The binder covered a stretch of β-strands and loops on the YbjN domain-containing protein of Gleimia hominis, a surface where nonpolar patches lay among charged side chains and exposed backbone. Every structure and every verdict on binding here was computed, not measured.

Target sequence: MRNHQLFYPLDMNRLGQLLELCQIQIVAQQETAFDVVVDDMALNVGVSSDHVWMLIKSSFPVPSPGASFGGQPDDTLEDVEKALHLLTDATNEWNARCHYPNAYLARVGKQWVIRLDCAFYAEAGLTIEQFQLAFNTARSCIKQAMEELPELIPPA

Starting minibinder, 88 residues: DDEEERRIIKIFKRLIRELEEIAKKYPDIFDRNPSLRKLAFQFVQAIEQRIEQLEDGGLDSDGFDVEDAEELFENVLLYIEQRIRDYA

Folding the sequences together gives this model.
Amino acid sequence: MRNHQLFYPLDMNRLGQLLELCQIQIVAQQETAFDVVVDDMALNVGVSSDHVWMLIKSSFPVPSPGASFGGQPDDTLEDVEKALHLLTDATNEWNARCHYPNAYLARVGKQWVIRLDCAFYAEAGLTIEQFQLAFNTARSCIKQAMEELPELIPPA
Amino acid sequence: DDEEERRIIKIFKRLIRELEEIAKKYPDIFDRNPSLRKLAFQFVQAIEQRIEQLEDGGLDSDGFDVEDAEELFENVLLYIEQRIRDYA
Repeated sequence: MRNHQLFYPLDMNRLGQLLELCQIQIVAQQETAFDVVVDDMALNVGVSSDHVWMLIKSSFPVPSPGASFGGQPDDTLEDVEKALHLLTDATNEWNARCHYPNAYLARVGKQWVIRLDCAFYAEAGLTIEQFQLAFNTARSCIKQAMEELPELIPPA
Repeated sequence: DDEEERRIIKIFKRLIRELEEIAKKYPDIFDRNPSLRKLAFQFVQAIEQRIEQLEDGGLDSDGFDVEDAEELFENVLLYIEQRIRDYA
């Protein structure tokens, strides 16, 4: 019975209902997304402004491109640039092999992180079953990326 | 508005400090549970991004107020503290 209910358009209200029905713990609500926790992993689950895309995102720390990024205090500019190049190559290799998540290096303030993105087409809305499949796919693929992507980064 | 923004930033900075103190208080638990360490870092990064957005006067929503910040503070700390109790 629940599989026939269509959540359309997929706005913040209906996304919140889906998260609650699936017993996903919400820790905060933002304007276009919810911050949730599953498997000790923080995810951002949102909708695009046109309600066409459900967007599931995460990020994780990158060990050492510089002092402000948690690197060594005496890293040279050349050392930082080399580390960023290696990180970029690792994300490019991941993206070439995997559909989900898309991975890229980003700067947040003075820190570098790897961001992980999954986008799911939702223009016609979602049933609970469709939401569960997309969410569990993103959850599994993001967890895999957090475990495997660091192995693509050469040791210092 | 400026006063409310300052209060939100103060709550967020306090949350970061609380998370850092928890990590110092329970180093063995965080060492044995690297997923919990990664989660704590994810919270800190998300909060720092929100502080930066608020300080730039940019993309933060008129709909996120002090009560929302207090709820986030409480939810994050309760989650981390419960996970520490689970692992103790």

The binder's third helix set Leu39 against target Val37, Asp40, Met41 and Ala42, while its Gln42 hydrogen-bonded to target Ser58 and the backbone of Ala42 and Ser59. The fourth helix lay over target Val27 and Ala28 and directed its own Tyr79, Arg83 and Tyr87 at target Asp40. All mutations were made in the binder.

## Trial 1: positions 50, 52 and 72

Arg50→Ile + Glu52→Leu + Leu72→Val was predicted to bind far worse than the starting design. Arg50 had formed a salt bridge with target Asp35, Glu52 had hydrogen-bonded to the backbone of target Gly109, and Leu72 had rested on target Ala28. The variant could not be placed reliably, but its nonpolar replacements could supply neither polar link.

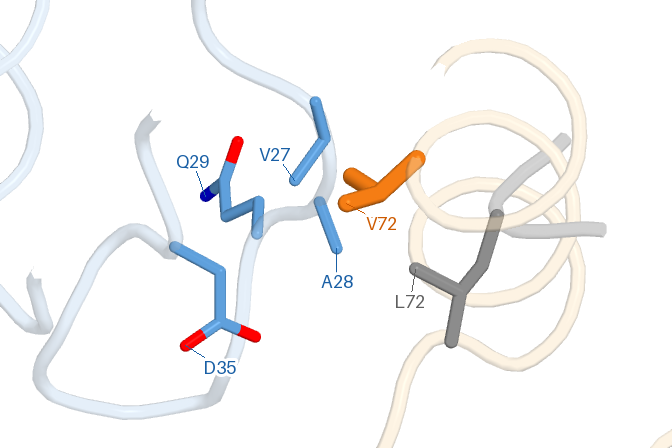
Leu72→Val overlaid on the earlier pose near target Val27, Ala28 and Asp35, with the old side chain gray, the new one orange and target residues blue. Throughout, dashed lines are the polar contacts of just the one model drawn; some don't hold up in repeat predictions, and the text doesn't count them.

## Trial 2: positions 41, 42 and 52

Phe41→Leu + Gln42→Leu + Glu52→Gln was strongly disfavored by the calculation, and no dependable complex emerged. Leucine could not reproduce the hydrogen bonds of Gln42, a plausible cause, although Phe41's contacts with target Pro61 and Val113 and Glu52's bond to target Gly109 were also at stake.

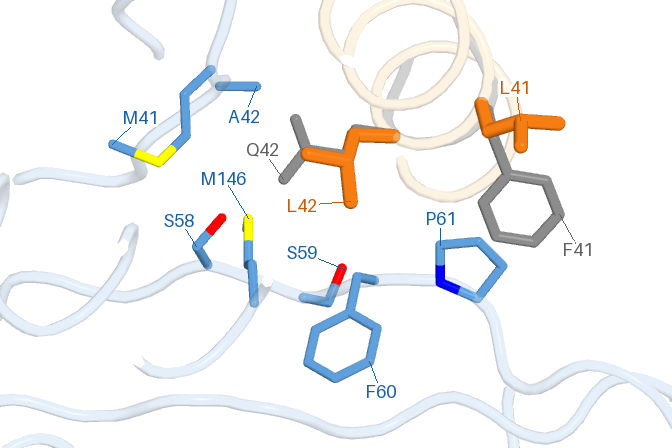
Gln42→Leu and Phe41→Leu overlaid on the earlier pose, with target Ala42, Ser58, Ser59 and Pro61.

## Trial 3: position 45

With Gln45→Ile, predicted affinity increased, and the variant became the best design so far. Glutamine had hydrogen-bonded to target Gln111 and touched Val113; isoleucine packed against both and reached target Pro61 and Val108. Covering this largely nonpolar patch apparently outweighed losing the hydrogen bond and binder Phe41's contact with target Val113.

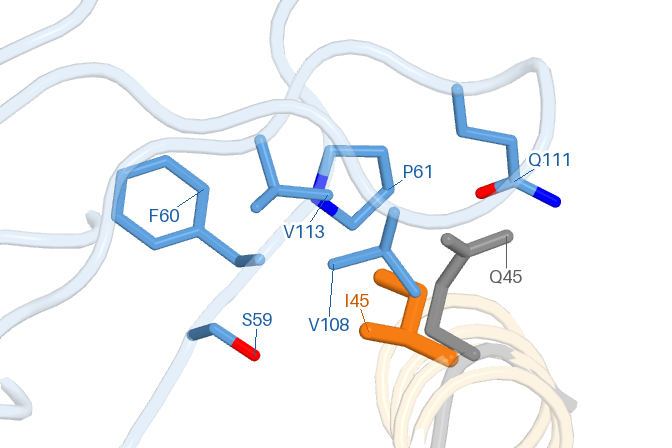
Gln45→Ile among target Pro61, Val108, Gln111 and Val113.

## Trial 4: position 39

Leu39→Ser was expected to hurt greatly. Leucine had nestled against target Val37, Asp40, Met41 and Ala42, and a small polar serine probably could not cover that surface. The variant's position was too uncertain to reveal new contacts.

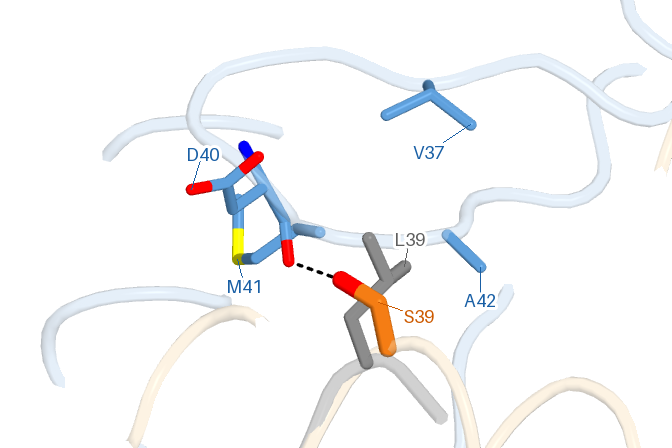
Leu39→Ser beside target Val37, Asp40, Met41 and Ala42.

## Trial 5: positions 42, 45 and 52

Gln42→Leu + Ile45→Phe + Glu52→His was expected to be a much weaker binder, and it found no convincing position. The hydrogen-bonding amide of Gln42 was again removed, along with the carboxylate that had engaged target Gly109. Phenylalanine may also have crowded the patch around target Pro61 and Val113, but the effects were inseparable.

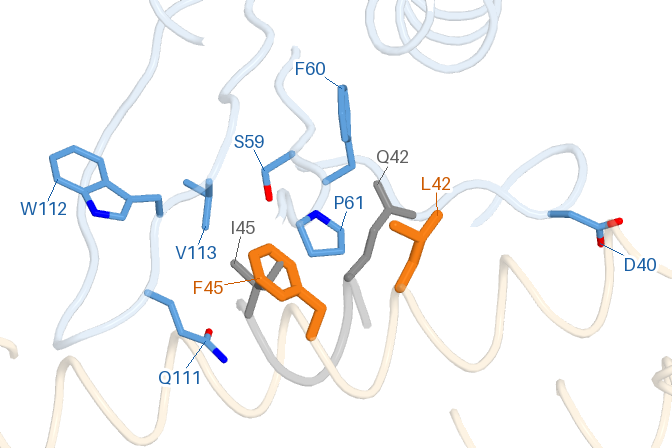
Ile45→Phe and Gln42→Leu near target Ser59, Pro61, Gln111 and Val113.

## Trial 6: position 62

Asp62→Val was favored by the calculation and carried forward. Neither residue at this binder loop position kept in touch with the target, so the contacts did not explain the gain.

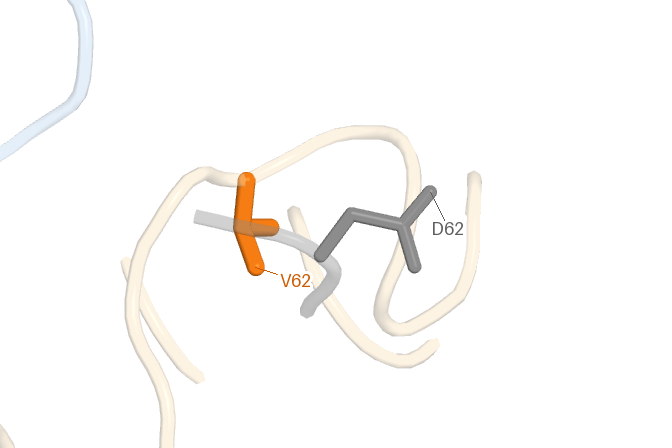
Asp62→Val with the old binder overlaid on the new pose and no target residue close enough to draw.

## Trial 7: positions 38, 39 and 63

After Lys38→Arg + Leu39→Lys + Gly63→Ile, predicted affinity decreased sharply, leaving no trustworthy complex. Lys38 had only grazed target Met146, and Gly63 target Gln30 and Glu31. Suspicion therefore fell mainly on the charge introduced where Leu39 had packed, although replacing a loop glycine can also strain a backbone.

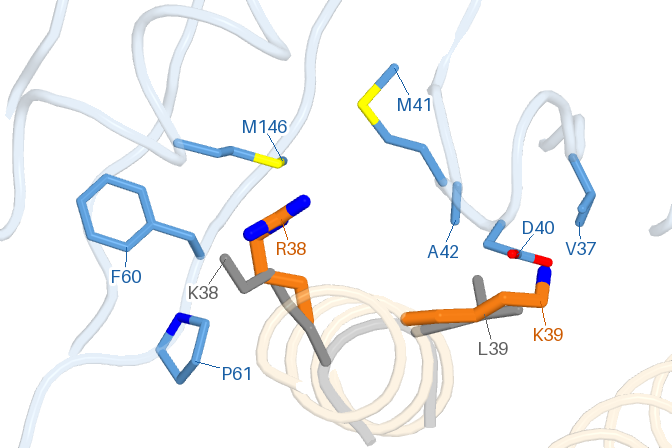
Leu39→Lys and Lys38→Arg near target Val37, Met41, Pro61 and Met146.

## Trial 8: positions 35, 42 and 53

Ser35→Lys + Gln42→Trp + Gln53→Asn was predicted to bind much worse. Lys35 gained a salt bridge with target Asp39, and position 53 made no lasting contact either way. Trp42 lay against target Asp35 and Ala42 and still bonded to Ser58, but the bonds to the target backbone vanished. The new contacts seemingly could not replace those of glutamine, whose amide can both donate and accept hydrogen bonds.

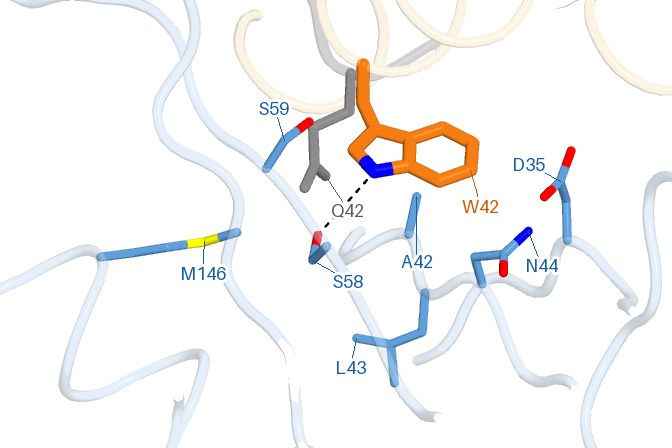
Gln42→Trp with target Asp35, Ala42, Ser58 and Ser59.

## Trial 9: positions 35, 41 and 48

Ser35→Arg + Phe41→Glu + Glu48→Asn was expected to help, and all three mutations were kept. The contacts offered no clear reason. Arg35 approached the like charge of target Lys143, Glu41 leaned on target Pro61 as phenylalanine had, and Asn48 gave up a hydrogen bond to target Gln111. Binder Ile45 also lost touch with target Val108.

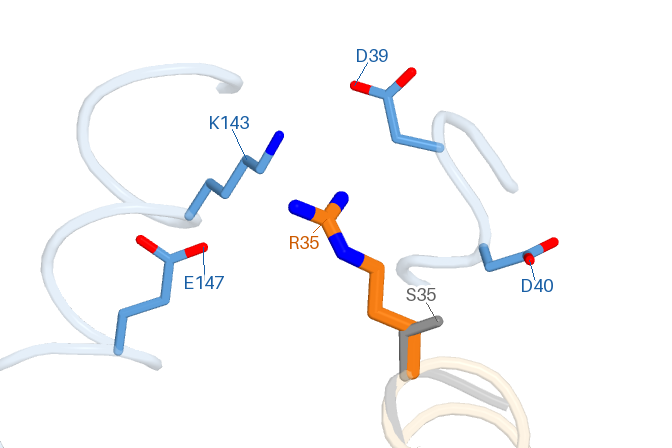
Ser35→Arg near target Asp39, Asp40, Lys143 and Glu147.

## Trial 10: position 5

Glu5→Ser left predicted affinity essentially unchanged and was not retained. This position in the binder's first helix had no lasting target contact with either side chain.

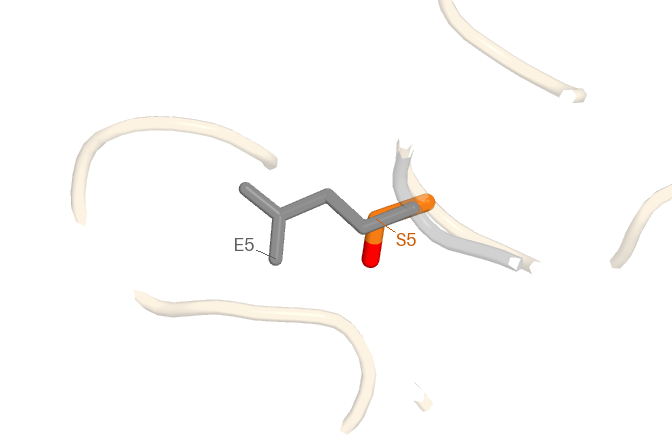
Glu5→Ser, with no target residue near enough to show.

## Trial 11: positions 39, 41 and 79

Leu39→Val + Glu41→Val + Tyr79→Glu was heavily disfavored by the calculation. Val41 still met target Pro61, but the shorter Val39 reached only target Asp40. Glu79 hydrogen-bonded to target Gln25 while losing tyrosine's packing against target Val37 and its bond to Asp40. Thinner coverage around that valine was a likely cost.

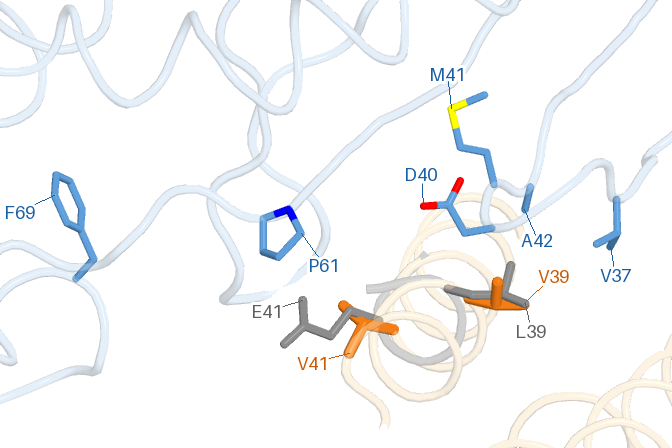
Leu39→Val and Glu41→Val with target Val37, Asp40, Ala42 and Pro61.

## Trial 12: position 76

Val76→Ile was predicted to bind far worse. This fourth-helix valine had no persistent target contact, and the variant could not be placed with confidence, so contacts left the loss unexplained. The added methylene may have disturbed the binder's own packing.

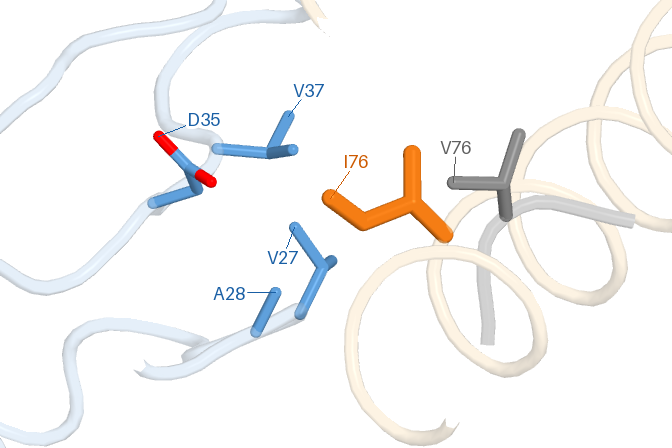
Val76→Ile overlaid on the earlier pose near target Val27, Ala28, Asp35 and Val37.

## Trial 13: positions 39, 72 and 87

Leu39→Ala + Leu72→Ala + Tyr87→Ala was expected to hurt severely. The mutations shortened the leucines that had met target Val37 and Ala28 and removed the tyrosine that had bonded to target Asp40. No reliable complex remained, perhaps because both contacting helices lost support together.

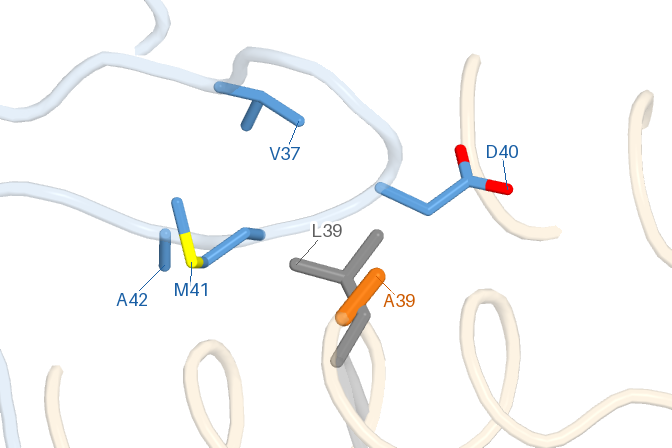
Leu39→Ala overlaid on the earlier pose beside target Val37, Asp40, Met41 and Ala42.

## Trial 14: position 39

Leu39→Ser, now made in the design from trial 9, decreased predicted affinity, though less steeply than in trial 4. Of leucine's partners, serine retained only target Asp40. Binder Phe43 picked up target Val27 and Ala42, apparently too little to make up for the missing leucine.

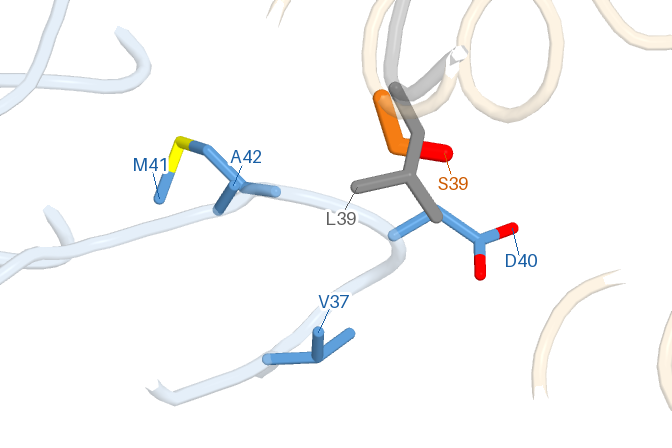
Leu39→Ser with target Val37, Asp40, Met41 and Ala42.

## Trial 15: positions 41, 49 and 50

Glu41→Phe + Gln49→Glu + Arg50→Trp was expected to be a far weaker binder. Phe41 added contact with target Phe69, and Glu49 formed a salt bridge with target Arg115. Trp50, however, lay against target Gln30 and Asp35 without arginine's salt bridge, and binder Ile45 slipped off target Ser59. Covering the aspartate without pairing its charge may have outweighed the gains.

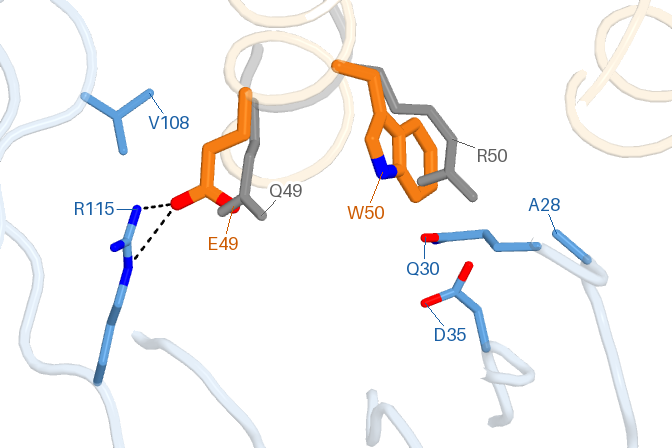
Arg50→Trp and Gln49→Glu near target Gln30, Asp35, Val108 and Arg115.

## Trial 16: position 37

Arg37→Lys was predicted to bind about as well as the best design so far and was set aside. The exchange preserved the charge at a third-helix position that engaged no target residue consistently.

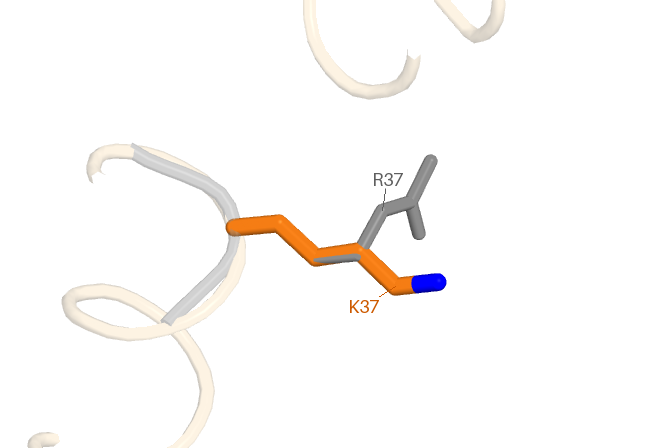
Arg37→Lys, with no target residue within drawing range.

## Trial 17: positions 38, 49 and 71

Lys38→Leu + Gln49→Glu + Glu71→Gln was predicted to bind better and became the best design so far. Leu38 kept lysine's contact with target Met146 and added Pro61. Glu49 turned a hydrogen bond with target Arg115 into a salt bridge and touched Val108, while position 71 still only brushed target Val27. Both nonpolar packing and charge pairing could have contributed. The presence of Glu49 here suggested that the loss in trial 15 came from its companion mutations.

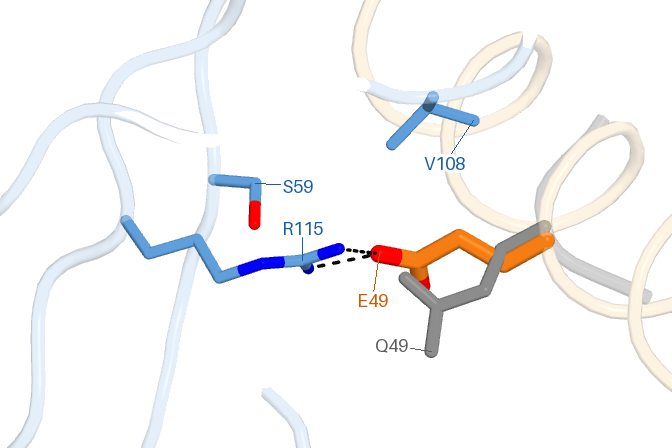
Gln49→Glu beside target Ser59, Val108 and Arg115.

## Trial 18: positions 39, 72 and 82

With Leu39→Ser + Leu72→Ala + Gln82→Arg, predicted affinity decreased greatly. Ser39 again reached only target Asp40, and position 82 stayed clear of the interface. Ala72 still met target Ala28, but binder Asn75 lost its packing and backbone hydrogen bond with target Val27, and binder Leu38 left target Pro61. The smaller side chains seemed to loosen the hold of both helices.

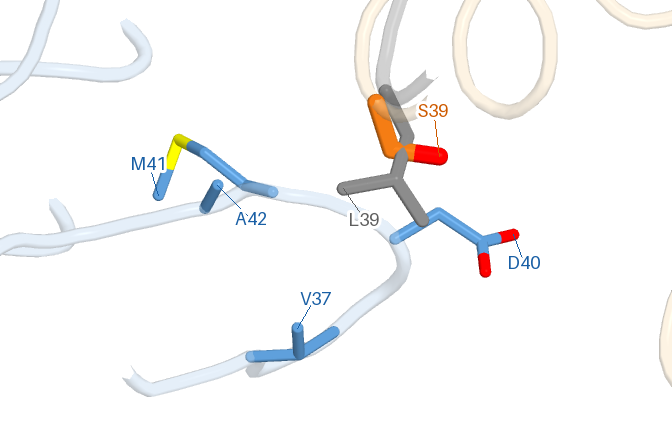
Leu39→Ser near target Val37, Asp40, Met41 and Ala42.

## The resulting design

The best design overall came from trial 17 and was predicted to bind far better than the start. It carried Ser35→Arg + Lys38→Leu + Phe41→Glu + Gln45→Ile + Glu48→Asn + Gln49→Glu + Asp62→Val + Glu71→Gln.

Final sequence: DDEEERRIIKIFKRLIRELEEIAKKYPDIFDRNPRLRLLAEQFVIAINERIEQLEDGGLDSVGFDVEDAEQLFENVLLYIEQRIRDYA

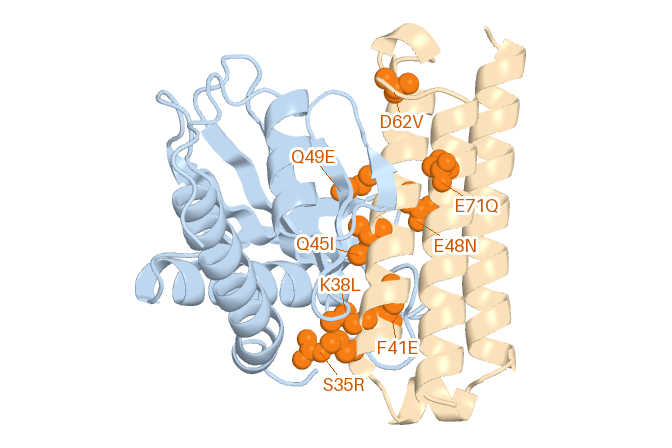
The whole final complex, with the target pale blue, the binder pale orange and side chains that differ from the start as orange spheres.

The predictions favored aliphatic side chains large enough to cover the target's nonpolar patches: leucine at binder position 39 against Val37, Met41 and Ala42, and isoleucine at 45 against Pro61 and Val113. Single mutations supported both choices. Leucine at 38, spanning target Pro61 and Met146, was favored as part of a group.

Around these, the favored designs matched polar groups closely, though the evidence came from combined mutations. Binder Gln42 bonded to the target backbone, Glu49 paired with target Arg115, and Arg50 with target Asp35. In the final model, binder Arg35 also reached target Glu147 despite nearby Lys143. On the fourth helix, Leu72 and Asn75 held target Ala28 and Val27, while Tyr79, Arg83 and Tyr87 engaged target Asp40.

The calculation disfavored every variant that shortened or charged binder Leu39, or replaced Gln42 or Arg50 with a hydrophobic residue. It also warned against enlarging binder Val76 to isoleucine, even though that valine had no lasting contact with the target.